The target was a UPF0033 domain-containing protein from Candidatus Lokiarchaeota.

Target sequence (residues cited without a prefix): MSIENLLHYKNMVIRKIDIKGQLCPLTFVYTKLALEELNKDDLLEVELDFLPAIKNIPENCKRQGLAELVEVRELNKNRDIYELVLKKL

Starting antibody Fv (heavy chain H:, light chain L:, each numbered sequentially): VH: EVKLVESGGGLVQPGGSLKLSCATSGFSVNDAFMYWVRQNSEKRLEWVAFIVPKRDASFYADIVKGRFTISRDNAKNTLYLQMSRLKSEDTAMYYCTRLHTYYDEEIGRYALGIDWGQGTLVTVSA VL: DIQMTQTTSSLSASLGDRVTISCRASQDILALVNWYQQKPDGTVKLLIFYASNLQSGVPSRFSGSGSGTDYSLTISNLEQEDIATYFCQQAYDLPFTFGGGTKLEIL

Computed backbone of the complex, before any changes:
């Protein structure tokens, strides 16, 4: 890893929101609001338990040019708890 | 008991302004997603504006953006819609609406709660 | 914007009948659809959210189904109080658009 890459990595902001218990459309509204507070290349981690949101949030983010999906994490399959990692565009 | 009561509608000329109010009780206007929906004479429903809980962040339908402002007064537990540069196509019944999620013990899952007021009529006519 | 189409604007049926009201989205909306009842006096009530979840306090003769772009509301054993206009609404993306409504009349 180059020194320039390390310095860029150190300036990255990671923000987390917890939207467990929320249903669409509120899942995307909360996500959009959080992303609008971030700068390009910042990361937003979104914890959720409403399964349609796993597809709904990234698709809306892509359509609006708001963020791209980096990763989907399975935190607790038995309780439908997942985490989306989104990169602000 | 949740109540939403709209007021401030009336007859206004094109280009005019009007401020709608929605007095609420049974919940804090600061704790809910609040929005306005309108229904025209052809009975078509259209989402107008949306304000998020605990913040001043708001969203607008494109047709009203720049002309309408949604806001709330937490001390009065009241939601507002300030309308300016009104057009004939803004003629509608305007409904105040609350959107929230809650755990519903009767059905054993999270549910949407959506409450509507009775509406207030806005007529934009020369 | 996502268009929601209710091709039937008016429907007549008899007491005790089973009626189905259709709603089509202009794209896949992942079953993110709400159904509303608007009574003749103008009052509006949520019946169903997320395509098939019956709101608490709504009679069990109401049900919802569908996936992808095609959704429906079914009322079984039709009662006089069911005279109303029924609207679908997508909850997928802003603006959260409504169908044009289906007015139900009882003969």
């Amino acid at each position: 890893m180059s020194i320039e890459n390390l310095l860029h990595y150190k300036n990255m902001v990671i923000r987390k929101i917890d939207i467990k218990g929320q249903l669409c459309p509120l899942t995307f509204v909360y996500t959009k609001l959080a992303l609008e507070e971030l700068n390009k290349d910042d990361l937003l981690e979104v914890e959720l338990d409403f399964l349609p949101a796993i597809k709904n949030i990234p698709e809306n983010c892509k359509r609006q040019g708001l963020a791209e999906l980096v990763e989907v994490r399975e935190l607790n399959k038995n309780r439908d708890i997942y985490e989306l990692v989104l990169k602000k565009l | 008991e949740v109540k939403l009561v709209e007021s401030g509608g009336g007859l206004v000329q094109p280009g005019g302004s009007l401020k709608l109010s929605c007095a609420t009780s049974g919940f804090s206007v600061n704790d809910a997603f609040m929005y306005w929906v309108r229904q025209n004479s052809e009975k078509r429903l259209e989402w107008v504006a949306f304000i998020v809980p605990k913040r001043d962040a708001s969203f607008y339908a494109d047709i009203v953006k720049g002309r309408f402002t949604i806001s709330r007064d937490n001390a009065k537990n009241t939601l507002y819609l300030q309308m300016s540069r009104l057009k004939s196509e803004d003629t509608a019944m305007y409904y105040c609406t609350r959107l929230h999620t809650y755990y519903d013990e009767e059905i054993g899952r999270y549910a949407l709660g959506i409450d509507w007021g009775q509406g207030t009529l806005v007529t934009v006519s020369a | 914007d996502i268009q929601m189409t209710q091709t039937t604007s008016s429907l007549s049926a008899s007491l005790g009948d089973r009626v189905t009201i259709s709603c089509r989205a202009s794209q896949d909306i992942l079953a993110l659809v709400n159904w509303y009842q608007q009574k003749p006096d103008g009052t509006v009530k949520l019946l169903i959210f997320y395509a098939s979840n019956l709101q608490s306090g709504v009679p069990s003769r109401f049900s919802g189904s569908g996936s992808g772009t095609d959704y429906s509301l079914t009322i079984s054993n039709l009662e006089q109080e069911d005279i109303a206009t029924y609207f679908c609404q997508q909850a997928y993306d802003l603006p959260f658009t409504f169908g044009g409504g289906t007015k139900l009349e009882i003969l």

All structures and binding outcomes here were computed, and none was measured.

## Variant 1

H:N30L/H:F33Y/H:A57S was predicted to bind less strongly than the starting design. H:F33 had rested against L26, V29 and Y30, and tyrosine lost V29. Its hydroxyl may have suited this nonpolar patch poorly, although the other two mutations, at positions with little or no contact, could also have mattered.

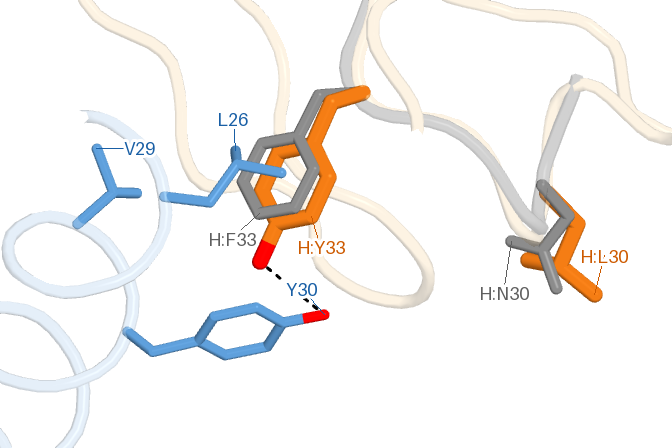
H:F33Y and H:N30L with target L26, V29 and Y30 (old side chains gray, new orange, target blue). These views use one predicted model apiece and draw its polar contacts as dashes; the text goes by what most predictions agree on, which may be fewer bonds.

## Variant 2

The computed effect of H:F50N/H:L112I/L:L32S/L:Y50I on binding was unfavorable. H:N50 gave up V29, and L:S32 only grazed a surface where leucine had covered C24, F50, P52 and N56. Both isoleucines still packed, suggesting that the two smaller, polar replacements cost hydrophobic contact.

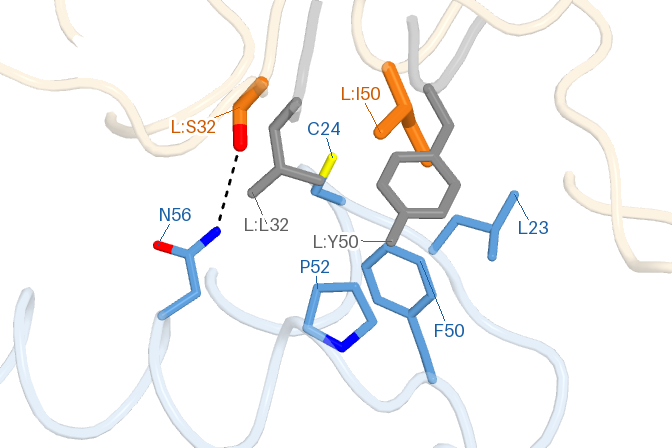
L:Y50I and L:L32S with target L23, C24, F50, P52 and N56.

## Variant 3

In the model, H:R55E/L:L30R/L:A91P left the antibody worse at binding. L:R30 gained a salt bridge to E59 but left N56, while L:P91 kept P25. The charge reversal at H:55 removed a salt bridge to E37 and most contact with L33, perhaps outweighing the new pairing.

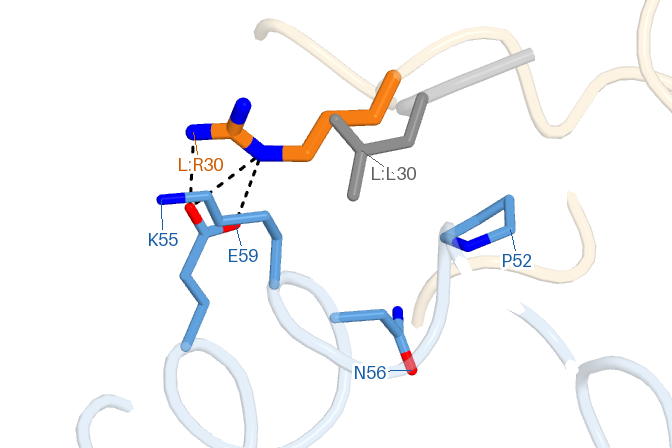
L:L30R with target K55, N56 and E59.

## Variant 4

H:L99I/L:L32H/L:Y50D/L:A91W was predicted to reduce affinity sharply. The complex could not be modelled reliably, so the new contacts were unknown. Polar groups facing F50 and P52, or a tryptophan where alanine had fitted against P25, were plausible causes.

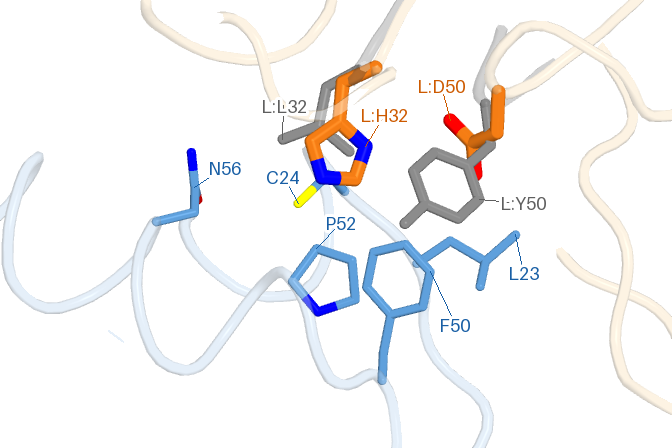
L:L32H and L:Y50D with target C24, F50 and P52.

## Variant 5

H:F33Y/H:F59L/L:Q27R/L:L30I was expected to bind less strongly than the current lead, still the starting design. H:Y33 reached Q22 but lost V29 and Y30, H:L59 moved from K32 to V29 and L33, and L:I30 lost N56. L:R27 paired with E59, but repulsion from nearby R63 may have offset that attraction.

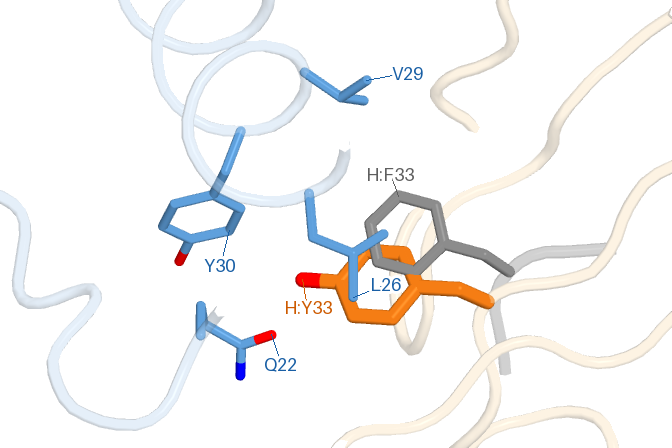
H:F33Y with target Q22, L26, V29 and Y30.

## Variant 6

For L:L30K/L:Y50N/L:Y92G, the predicted effect on binding was unfavorable. L:G92 kept the backbone hydrogen bonds to N56 and N60 but had no side chain to cover N56 or bond to E59. L:N50 lost P52, and a salt bridge from L:K30 to E59 apparently did not compensate.

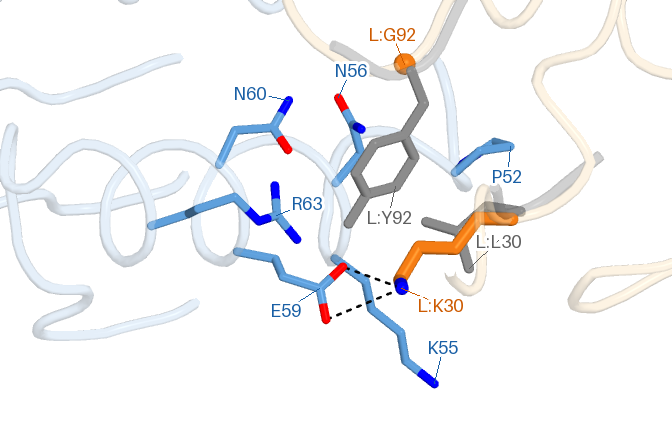
L:Y92G and L:L30K with target K55, N56, E59 and N60.

## Variant 7

As modelled, H:F33L/L:Y92W/L:D93N/L:F96S left the antibody better at binding, and this variant became the current lead. L:W92 preserved tyrosine's hydrogen bonds while spreading its larger ring over K55, N56 and E59, and L:Q27 gained a hydrogen bond to E59.

The other mutations shed contacts: H:L33 retained only L26, L:N93 lost the R63 salt bridge, and L:S96 left P25. Tryptophan was thus a plausible source of the gain, though it was never tested alone.

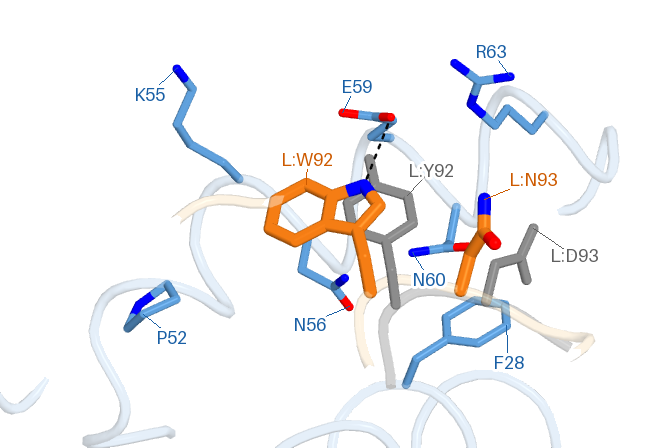
L:Y92W and L:D93N with target K55, N56, E59, N60 and R63.

## Variant 8

H:L112F/L:Q27W/L:A91V/L:W92N was computed to be affinity-reducing. H:F112 stayed on L23, L:V91 remained marginal, and L:W27 exchanged the E59 hydrogen bond for contact with R63. L:N92 still bonded to N56 and N60 but lost the indole's broad packing, suggesting that hydrogen bonds alone were insufficient there.

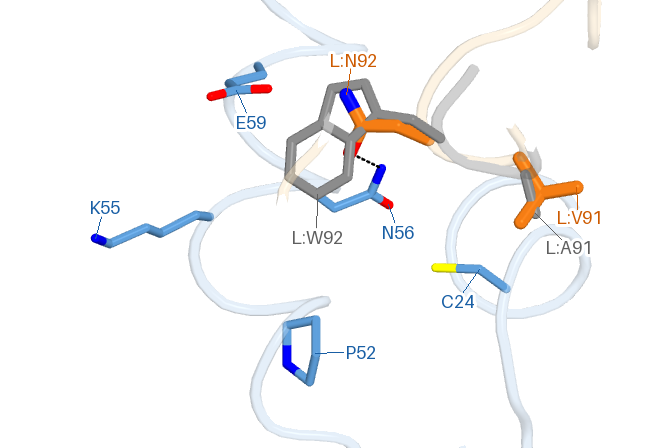
L:W92N and L:A91V with target C24, K55, N56 and E59.

## Variant 9

H:F50R/H:R55M/H:T101R/L:Y50P was predicted to bind far less strongly than the current lead. No dependable binding geometry emerged. Arginines replaced residues lying against V29 and L23, where burying charge would probably be costly, and proline removed a tyrosine that had hydrogen-bonded to the C24 backbone.

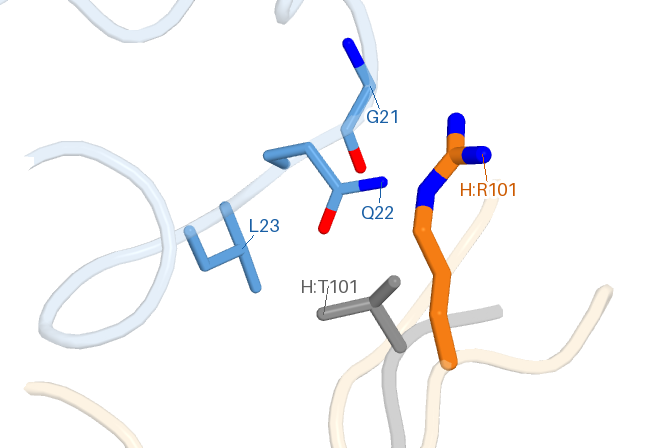
H:T101R, overlaid on the current lead's pose, with target G21, Q22 and L23.

## Variant 10

H:T101Q/H:E105S/L:A91D had essentially no computed effect on binding and was not retained. Threonine had contacted only L23, whereas H:Q101 also reached Q22 and hydrogen-bonded to the G21 and L23 backbone. H:S105 stayed clear of the target, and L:D91 brushed C24 and P25. The added bonds may merely have repaid the cost of desolvating polar groups.

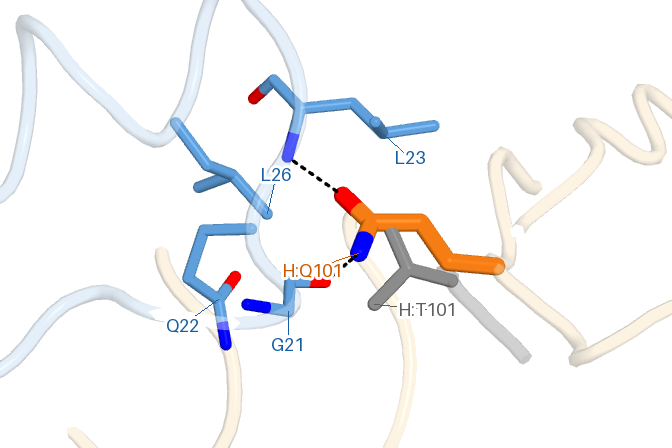
H:T101Q with target G21, Q22, L23 and L26.

## Variant 11

In the model, H:V52F/H:Y110T/L:W92Q made the antibody a poorer binder. L:Q92 maintained the hydrogen bonds but no longer packed against K55 or E59, and H:T110 lost G21. H:F52 reached V29 and K32 while three neighbors lost contacts, possibly through crowding.

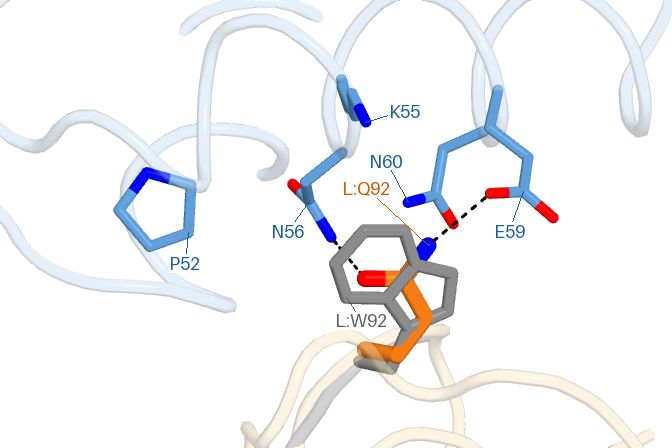
L:W92Q with target K55, N56, E59 and N60.

## Variant 12

H:F50M/H:T101Y/H:L112F/L:L94F was predicted to lower affinity. H:M50 kept V29, and both H:Y101 and L:F94 added packing and hydrogen bonds. However, H:F112 nearly lost L23, L:L32 lost C24, and L:Y50 lost both. The new contacts may have come at the expense of more valuable ones.

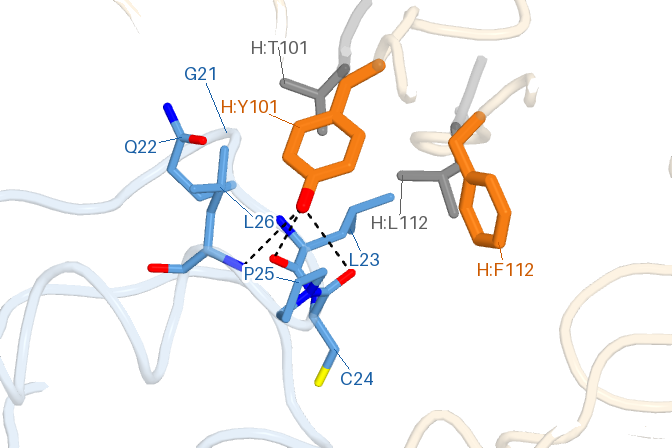
H:T101Y and H:L112F with target Q22, L23, C24 and L26.

## Variant 13

H:L33M/H:T101Y/H:L112Y/L:L32T was expected to bind more weakly than the current lead. The heavy-chain replacements preserved their contacts with L26 or L23, but L:T32 kept only F50, losing C24 and P52. That reduced coverage, along with a lost backbone bond from L:W92 to N60, could explain the decline.

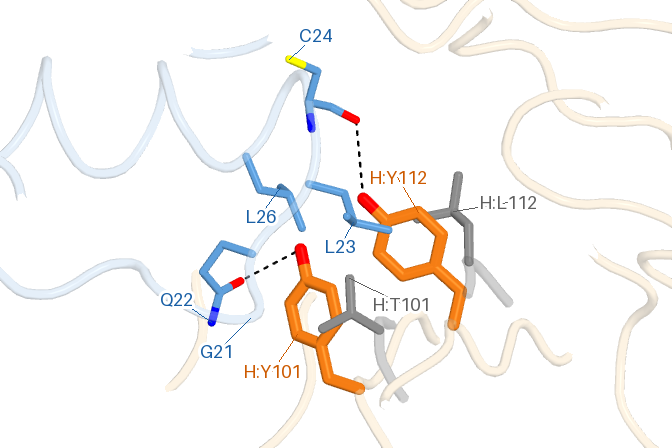
H:T101Y and H:L112Y with target G21, Q22 and L23.

## Variant 14

The modelled effect of H:R55I/H:T101L/H:Y110N/L:Y50M on binding was unfavorable. H:I55 and H:L101 added packing, but H:N110 and the unchanged H:L112 both lost L23. L:M50 still met L23 and F50 without the hydrogen bond to C24, hinting that tyrosine supplied more than nonpolar surface.

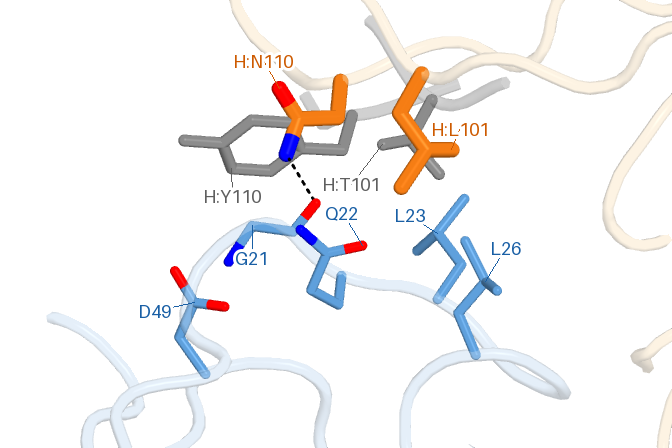
H:T101L and H:Y110N with target G21, Q22, L23 and L26.

## Variant 15

In the model, H:E105S/L:A91D/L:S96M improved binding, and this variant became the current lead. L:D91 settled against P25, where alanine had only skimmed C24. L:M96 touched P25 lightly, H:S105 made no steady contact, and L:N93 gained a hydrogen bond to N60 and contact with R63.

Variant 10 had shared two mutations and the L:N93 contacts without benefit. Methionine may therefore have improved the fit around P25, although H:T101Q in that variant clouded the comparison.

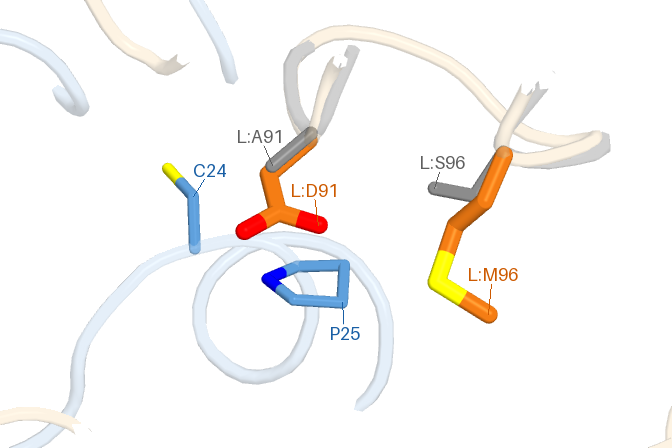
L:A91D and L:S96M with target C24 and P25.

## Variant 16

H:L33R/H:L112Y/L:Y50D/L:L94V was computed to be strongly affinity-reducing. The antibody could not be placed with confidence. Charged residues replaced the leucine on L26 and the tyrosine on L23 and F50, probably a poor match for those nonpolar surfaces.

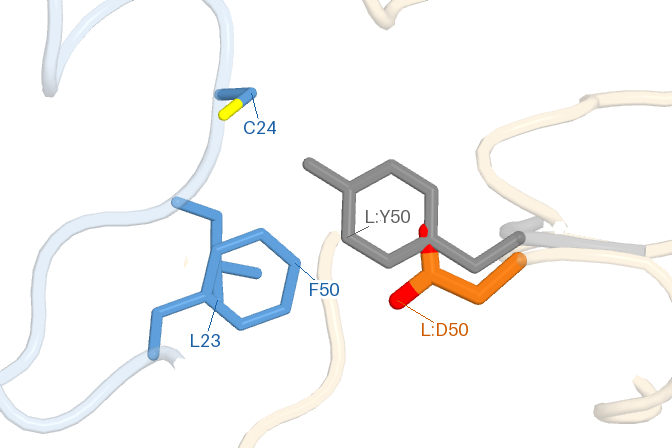
L:Y50D, overlaid on the current lead's pose, with target L23, C24 and F50.

## What the predictions favored

Variant 15 was the best design, predicted to bind far better than the start. It carried H:F33L/H:E105S/L:A91D/L:Y92W/L:D93N/L:F96M.

Final sequence: VH: EVKLVESGGGLVQPGGSLKLSCATSGFSVNDALMYWVRQNSEKRLEWVAFIVPKRDASFYADIVKGRFTISRDNAKNTLYLQMSRLKSEDTAMYYCTRLHTYYDSEIGRYALGIDWGQGTLVTVSA VL: DIQMTQTTSSLSASLGDRVTISCRASQDILALVNWYQQKPDGTVKLLIFYASNLQSGVPSRFSGSGSGTDYSLTISNLEQEDIATYFCQQDWNLPMTFGGGTKLEIL

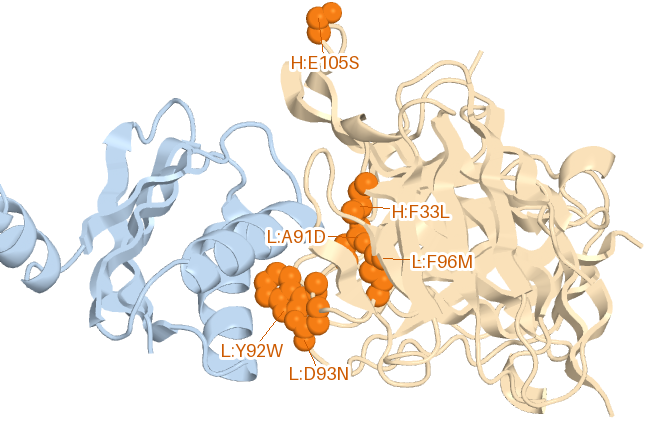
The final complex, with the target pale blue, the binder pale orange and side chains differing from the start as orange spheres.

The predictions favored a large aromatic residue at L:92, with tryptophan covering K55, N56 and E59 while its backbone bonded to N56 and N60. Around L23, C24, F50 and P52, they favored keeping tyrosine at L:50 and H:110 and leucine at L:32 and H:112. Nonpolar side chains at H:33, H:50, H:52 and H:59 covered the helix bearing L26, V29 and L33, while polar L:Q27 and L:N93 bonded to E59 and N60.

The changes to avoid were chiefly arginine at H:33, H:50 or H:101, aspartate or proline at L:50, and small or polar replacements at L:32 and L:92. Aspartate was accommodated at L:91, but extra salt bridges or hydrogen bonds did not reliably make up for lost packing. Because every variant combined mutations, these preferences for individual positions remained inferences.